Biochemist: The target is an OmpA-like domain-containing protein from Burkholderia, with this sequence: MRVSSFKNANSAAGTISMASKLLTAAALALSCAQAAFACDGASNMPAHYIDIVFDADSSAISPTELSRLSAWSSDMHKRFPIIDTVWLIGLAERTENNAQQLATQRAENVMAVLDRHSIRGEKSALAGKIFKPDEFGQSGRRVEVNVSPGCPNHCCPNLNPIPRAQ

The starting design is an 88-residue minibinder: MDYEEILEVVEKARELILRVLEEEFGPENVDLDDVEEAAERVREAIELAKEEGKQYYWFELKNGRNLYISVLVKKGKIKVTLIPLEEL

Predicted structure:
């Protein structure tokens, strides 16, 4: 398998303080590294989402949807100082013209709006998929926007979930 | 949704996660700890979604690849979607 060239949210941001600390001692650095592993939680928080809908055969974001996305983006900034992951799935119905390309273009257009609102994660990705109808009644002409907030040092303390029944 | 229904869905999700990872990476390259951790994310998502909602996770596997996990709860039904992502 070949190395992927799409490394955008990289190591550069986290290296400064880690490099200083790693110079102290090889043997005791293992002890310090072990202490640095003391994270009782996930590396990010559960995602917050918004679905953006589209007219048939269009990748244009309507003014109504743009207003919704803009308000949602402002709320995300107010609530979360760290954004870890931005993930978009663009969808098109099989019957739409150039459905696969349309799905991808929808996701790209929504990502551009998020970028203008400074919603950027350490990791960002998108994909286009052709929608398969299901029993949930969702529109096949949409983008699923998923933004996972982050925590300092990629450690979000985990309050244990519901205890197991005894 | 009561506790026993949640456990049943989580068990089915665990089986689905394992199958998806085995199909993507081959059975020899699937870490069962990844399967258990991903299943825990599904359980958390169901509890956060309540009677109607969505939750998503970008889960980093030990092999460095990522698994996108989507949970949708609507009309008393749960849909779990799993997408192995390309390397970033």
């Amino acid at each position: 398998m070949r190395v992927s060239s799409f490394k955008n949210a990289n190591s550069a941001a986290g290296t400064i303080s880690m490099a200083s600390k790693l110079l102290t001692a090889a043997a005791l650095a293992l002890s310090c590294a072990q202490a640095a592993f003391a994270c009782d939680g996930a590396s990010n928080m559960p995602a917050h989402y918004i679905d953006i809908v589209f007219d048939a055969d269009s990748s244009a974001i309507s003014p109504t949807e743009l207003s919704r996305l803009s308000a949602w983006s402002s709320d995300m900034h107010k609530r979360f100082p760290i954004i870890d992951t931005v993930w978009l799935i663009g969808l098109a119905e099989r019957t739409e013209n150039n459905a696969q390309q349309l799905a991808t273009q929808r996701a790209e257009n929504v990502m551009a709006v998020l970028d203008r609102h400074s919603i950027r994660g350490e990791k960002s990705a998108l994909a286009g998929k052709i929608f398969k109808p299901d029993e949930f009644g969702q529109s096949g002409r949409r983008v699923e926007v998923n933004v996972s907030p982050g925590c300092p040092n990629h450690c979000c303390p985990n309050l244990n979930p519901i205890p197991r029944a005894q | 949704m009561d506790y026993e229904e949640i456990l049943e869905v989580v068990e089915k999700a665990r089986e689905l996660i394992l199958r998806v990872l085995e199909e993507e990476f081959g059975p020899e390259n699937v870490d069962l700890d990844d399967v258990e951790e991903a299943a825990e994310r599904v359980r958390e998502a169901i509890e956060l979604a309540k009677e109607e909602g969505k939750q998503y996770y970008w889960f980093e596997l030990k092999n460095g690849r990522n698994l996108y996990i989507s949970v949708l709860v609507k009309k008393g039904k749960i849909k779990v979607t799993l997408i192995p992502l390309e390397e970033l």

How does it sit?

Structural biologist: Its three strands lie against the target's sheet. Binder Trp58, Tyr68 and Leu85 surround target Trp87, while binder Lys54 and Tyr56 meet target Tyr49. Several binder lysines reach the target loop bearing Asp134, Glu135 and Phe136. These structures and all changes in binding are predictions, not measurements.

Biochemist: With that as the working design, what does p.Lys74Tyr do in the first trial?

Structural biologist: It is predicted to impair binding. Lys74, on the binder's second strand, rests against target Phe136 and hydrogen-bonds to its backbone. Tyrosine may fit that loop poorly, but the variant cannot be placed reliably.

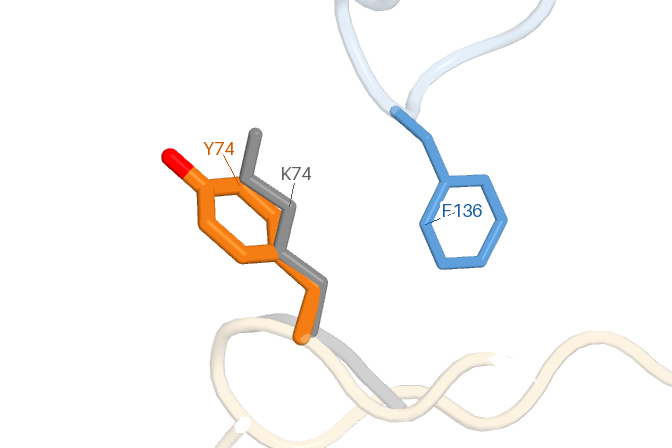
The p.Lys74Tyr swap laid onto the earlier pose, with the old side chain gray, the new one orange and target Phe136 blue. Throughout, dashed lines are the polar contacts of just the one model drawn; only those that persist from model to model count as bonds in the text.

Biochemist: What about p.Arg41Trp with p.Lys54Leu?

Structural biologist: The calculation strongly disfavors the pair. Binder Arg41, on the second helix, only grazes target Ala42, whereas first-strand Lys54 forms a salt bridge with target Asp51 and a hydrogen bond with target Gln138. Leucine can make neither, though without a dependable pose the two effects are hard to separate.

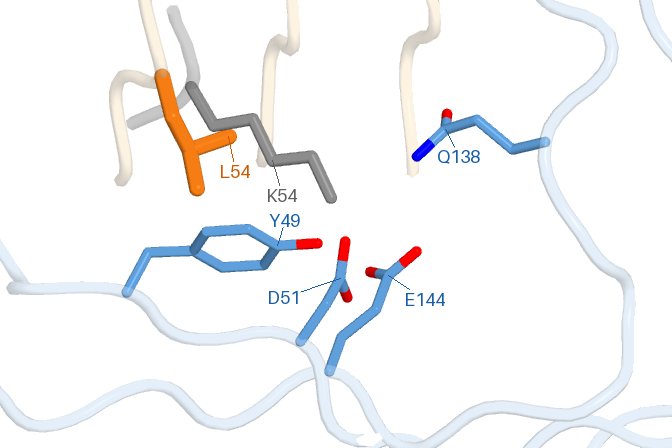
The p.Lys54Leu swap beside target Tyr49, Asp51 and Gln138.

Biochemist: And p.Glu47Phe, on the second helix?

Structural biologist: Predicted binding hardly changes. The glutamate has no stable partner, while phenylalanine reaches target Pro161 and Ile162 as the binder shifts. The added contact brings no evident benefit.

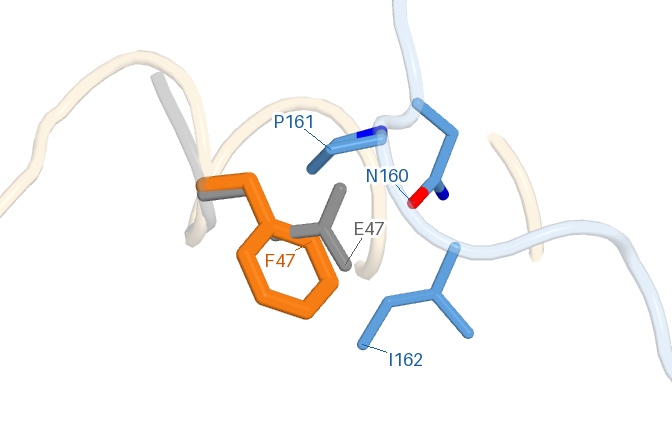
The p.Glu47Phe swap in the new pose, near target Pro161 and Ile162.

Biochemist: How do p.Tyr3Trp and p.Tyr68Met fare?

Structural biologist: They are computed to be about neutral. Neither ring at binder position 3, in the first helix, engages the target steadily. On the second strand, methionine keeps tyrosine's contact with target Trp87 but not Ile89, so it may be an adequate hydrophobic substitute.

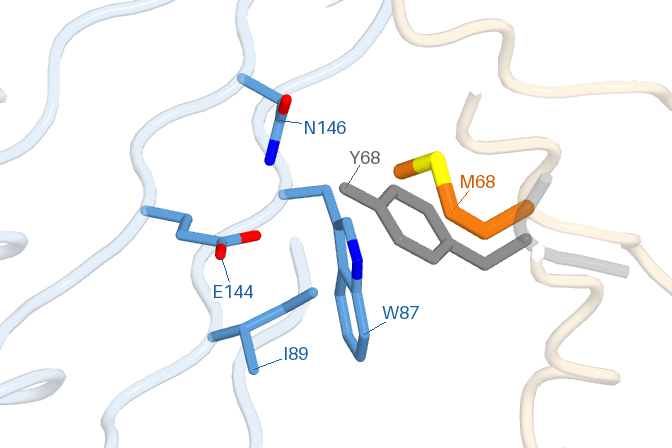
The p.Tyr68Met swap with target Trp87 and Ile89.

Biochemist: What comes of p.Lys54Glu with p.Leu88Ala?

Structural biologist: This trial is expected to hurt binding. Binder Glu54 gives up the salt bridge to target Asp51 and hydrogen-bonds to target Tyr49. At the binder's tail, alanine leaves target Lys123 for target Ser124 and Ala125. Either swap could be responsible.

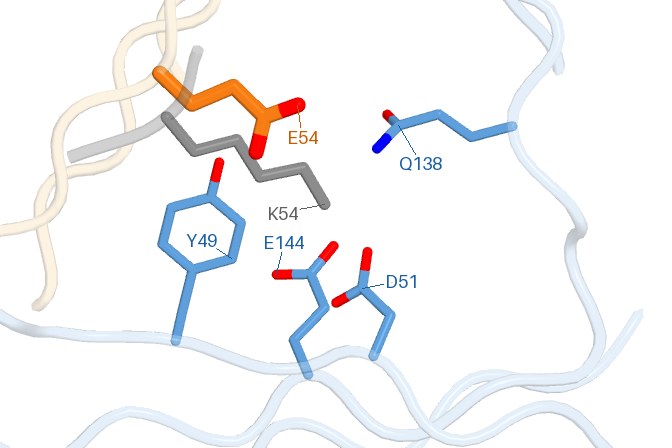
The p.Lys54Glu swap near target Tyr49 and Asp51.

Biochemist: What does p.Lys54Met do?

Structural biologist: It is computed to be highly unfavorable, and no trustworthy pose emerges. Methionine has roughly lysine's reach without its charge, which may suit the polar surroundings of target Asp51 and Gln138 badly.

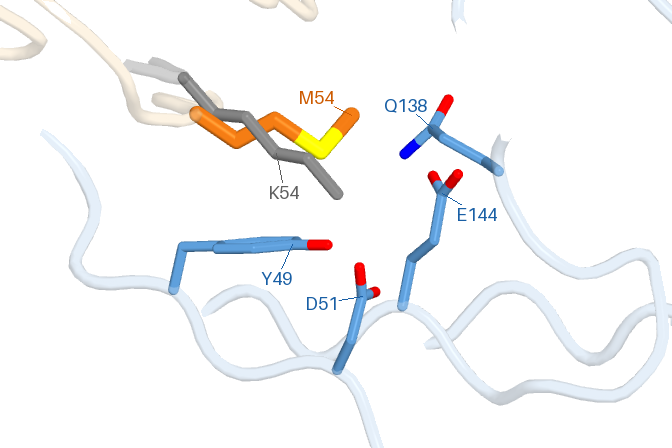
The p.Lys54Met swap among target Tyr49, Asp51 and Gln138.

Biochemist: And p.Lys54Thr?

Structural biologist: The calculation is largely indifferent. Threonine still touches target Tyr49 but loses lysine's polar links. The binder shifts and its Leu88 gains a backbone hydrogen bond with target Ser124, perhaps compensating. The salt bridge appears dispensable.

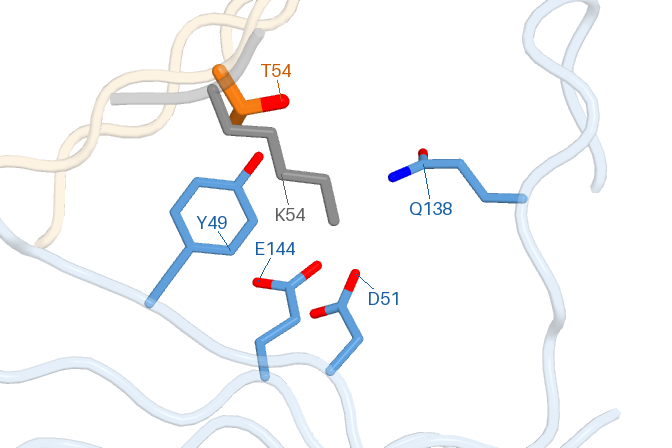
The p.Lys54Thr swap alongside target Tyr49, Asp51 and Gln138.

Biochemist: What about p.Lys54Glu alone?

Structural biologist: It is predicted to improve binding and enters the working design. Glutamate lies against target Tyr49, with a backbone hydrogen bond to it. In the shifted pose, binder Gln55 and Tyr57 engage the target from Met45 to Ala47, which may outweigh having an acid near target Asp51. This also implicates p.Leu88Ala in the earlier pair's setback.

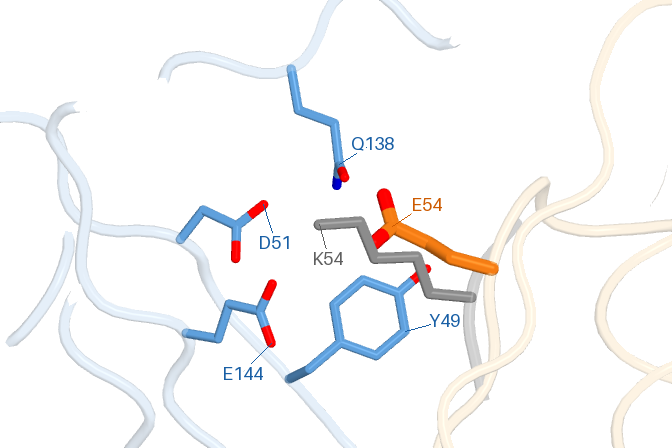
The p.Lys54Glu swap with target Tyr49, Asp51 and Glu144.

Biochemist: From there, what happens with p.Leu48Phe and p.Glu54Lys?

Structural biologist: They are expected to hurt considerably. Lysine regains its bridge to target Asp51, but binder Tyr57 leaves target Met45. On the second helix, phenylalanine loses leucine's contact with target Pro46. A looser hold on that target loop may be the cost.

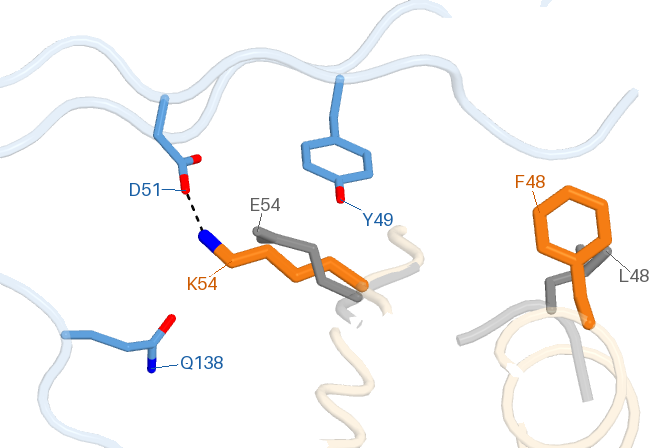
The p.Glu54Lys and p.Leu48Phe swaps in the new pose, with target Tyr49 and Asp51.

Biochemist: How about p.Tyr68Phe with p.Lys77Asn?

Structural biologist: That combination is disfavored by the calculation. Phenylalanine stays on target Trp87 but lacks the hydroxyl that bonds to target Glu144. On the third strand, lysine's contact with target Glu135 gives way to asparagine merely brushing target Phe136. Both losses could matter.

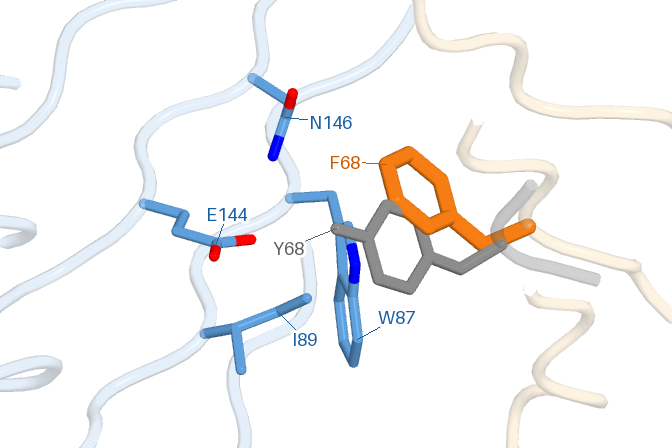
The p.Tyr68Phe swap beside target Trp87, Glu144 and Asn146.

Biochemist: And p.Leu85Ile with p.Leu88Pro?

Structural biologist: They are predicted to impair binding severely. Isoleucine, on the third strand, retains target Trp87 but loses target Ala125. Proline has no backbone amide hydrogen to donate, which may explain why the binder's tail loses its bond to target Ser124 and disengages. Neither swap is tested alone.

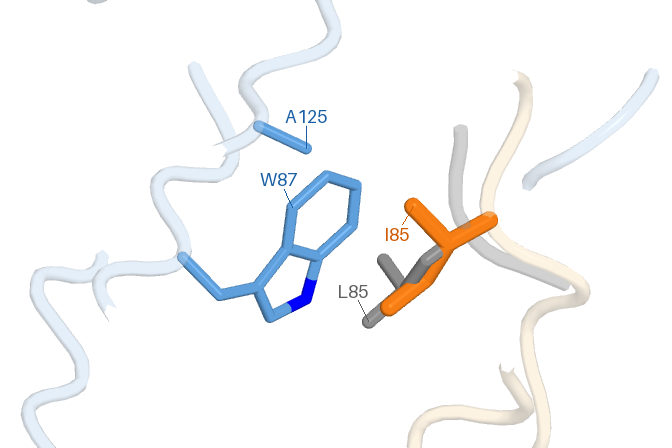
The p.Leu85Ile swap in the new pose, with target Trp87 and Ala125.

Biochemist: What do p.Tyr68Gln and p.Leu85Asp give?

Structural biologist: A very unfavorable computed result, with no reliable placement. The original side chains cover target Trp87, Ile89 and Ala125 between them. Polar replacements, especially a charged one, would probably shed water there for little return.

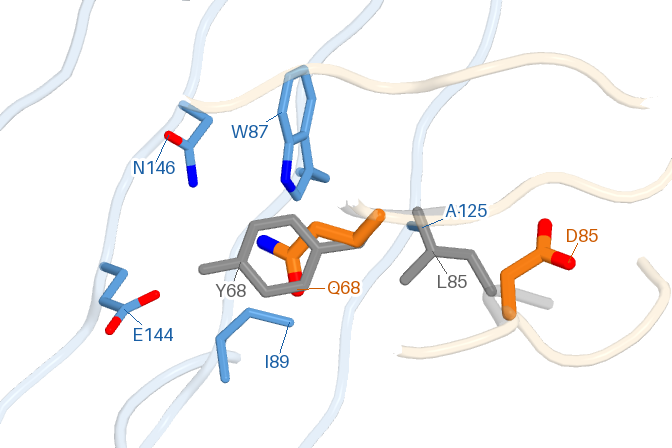
The p.Tyr68Gln and p.Leu85Asp swaps on the earlier pose, with target Trp87, Ile89 and Ala125.

Biochemist: What about p.Tyr56Arg and p.Trp58Leu, on the first strand?

Structural biologist: The calculation strongly favors them, and both join the working design. Arginine preserves tyrosine's backbone pairing with target Ala47 and its contact with target Tyr49. It also forms a salt bridge with target Asp51, lies against target Glu144 and hydrogen-bonds to target Asn146. A long, positive side chain plausibly suits this acidic patch. Leucine keeps only target Trp87 from tryptophan's broad footprint, and the pose moves, so the credit cannot be divided.

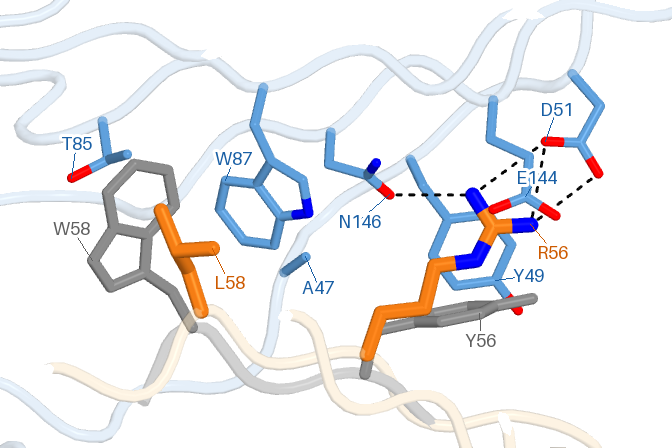
The p.Tyr56Arg and p.Trp58Leu swaps in the new pose, with target Tyr49, Asp51, Trp87 and Glu144.

Biochemist: How does the trial of p.Leu7Phe with p.Glu60Arg turn out?

Structural biologist: Expected binding stays about level. Binder position 7, on the first helix, loses only a faint touch on target Ala13. On the first strand, arginine replaces a salt bridge to target Lys123 with a like charge nearby. The contacts do not explain why that is tolerated.

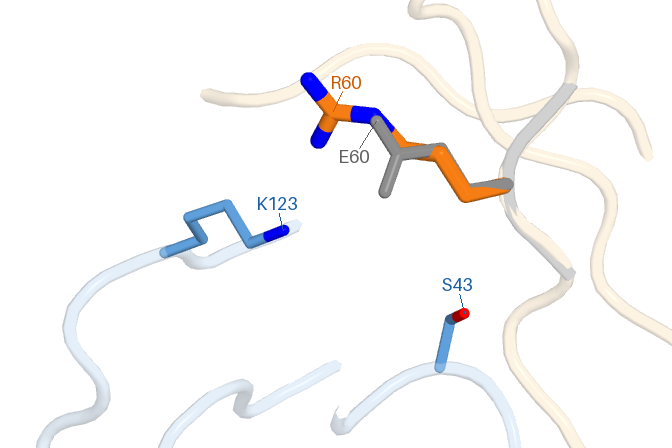
The p.Glu60Arg swap in the new pose, near target Ser43 and Lys123.

Biochemist: And p.Arg19Asp with p.Lys74Val?

Structural biologist: Together they make little predicted difference. The first-helix swap removes a positive charge near target Arg2. Valine still leans on target Phe136 but cannot hydrogen-bond to its backbone as lysine does. The effects may cancel, or both may be small.

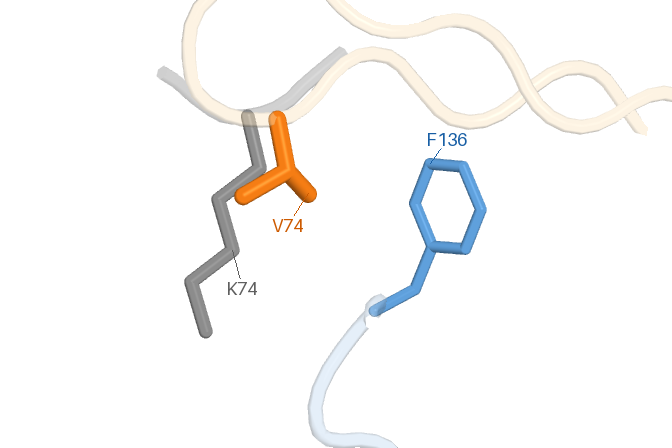
The p.Lys74Val swap next to target Phe136.

Biochemist: What does p.Lys79Arg do on the third strand?

Structural biologist: It is computed to be roughly neutral. Arginine retains lysine's links to target Asp134, Phe136 and Gln138, although it sits near the positive target Arg142. Either basic side chain seems to serve.

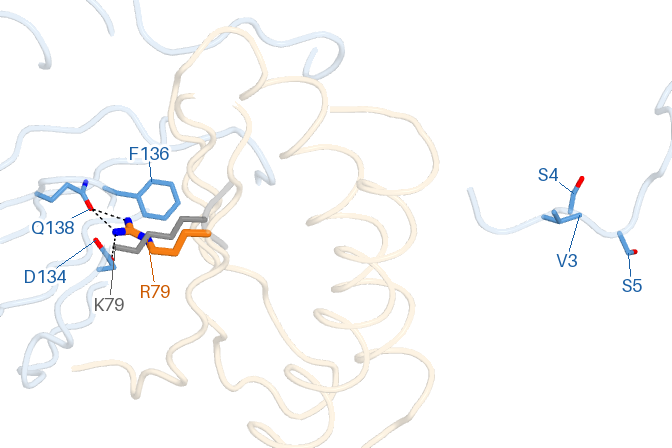
The p.Lys79Arg swap with target Asp134, Phe136 and Gln138.

Biochemist: How about p.Arg41Phe with p.Arg56Asn?

Structural biologist: The pair is predicted to impair binding. Phenylalanine keeps the helix's contacts with target Asn44 and Ile162 and adds target Arg164. Asparagine still bonds to target Ala47 and Asn146 but loses target Tyr49, Asp51 and Glu144. That loss is the likelier cause, though it is not isolated.

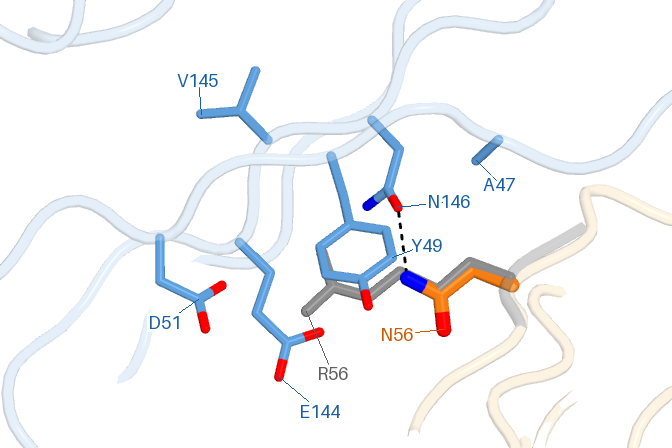
The p.Arg56Asn swap among target Ala47, Asp51 and Asn146.

Biochemist: And p.Arg56Val?

Structural biologist: It is expected to hurt greatly. Backbone pairing with target Ala47 survives, but short, nonpolar valine reaches none of arginine's side-chain partners. This single swap suggests that arginine's length and charge matter beyond the strand pairing.

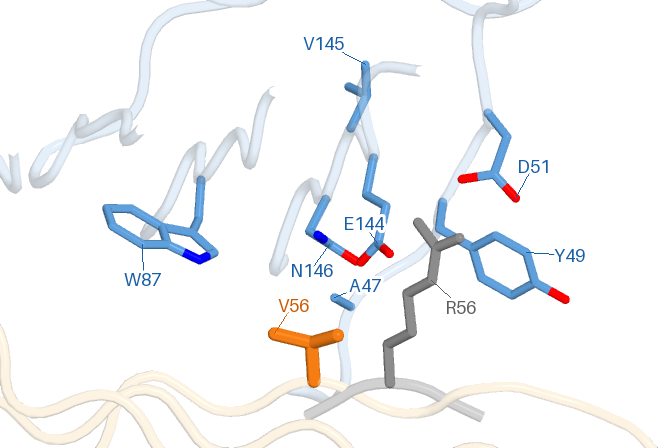
The p.Arg56Val swap with target Ala47, Tyr49, Asp51 and Glu144.

Biochemist: Which design comes out best overall?

Structural biologist: The one carrying p.Lys54Glu, p.Tyr56Arg and p.Trp58Leu. It has a confidently modelled interface and is predicted to bind far better than the start. Its sequence is: MDYEEILEVVEKARELILRVLEEEFGPENVDLDDVEEAAERVREAIELAKEEGEQRYLFELKNGRNLYISVLVKKGKIKVTLIPLEEL

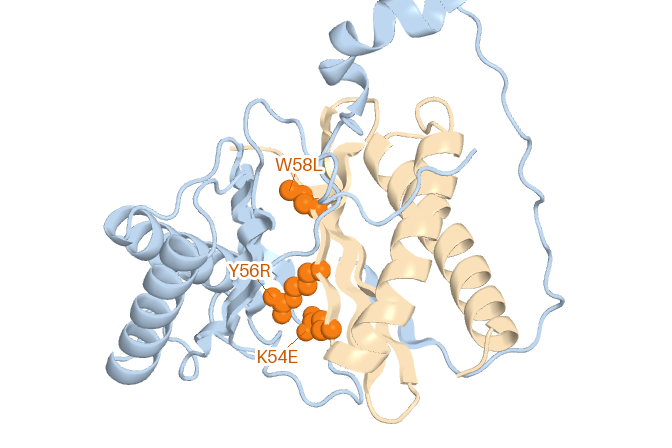
The final complex, with the target pale blue, the binder pale orange and the side chains that differ from the start as orange spheres.

Biochemist: So what does this target want from a binder?

Structural biologist: The predictions favor arginine at binder position 56, reaching target Tyr49, Asp51 and Glu144. At binder position 54 they prefer glutamate, apparently for the pose it allows, with lysine and threonine behind it. Around target Trp87 they favor hydrophobic cover from binder Leu58, Tyr68 and Leu85, with binder Leu88 holding the tail against target Ser124.

In the final model, the binder's third strand also pairs with the backbone of target Arg2, Ser4 and Phe6, and lysine or arginine at binder position 79 can bridge to target Asp134.

The calculations argue against methionine and probably leucine at binder position 54, short side chains at 56 and tyrosine at 74. Paired swaps also caution against making binder positions 68 and 85 both polar, and against alanine or proline at 88. Extra aromatic bulk on the helices shows no predicted advantage in the variants tried.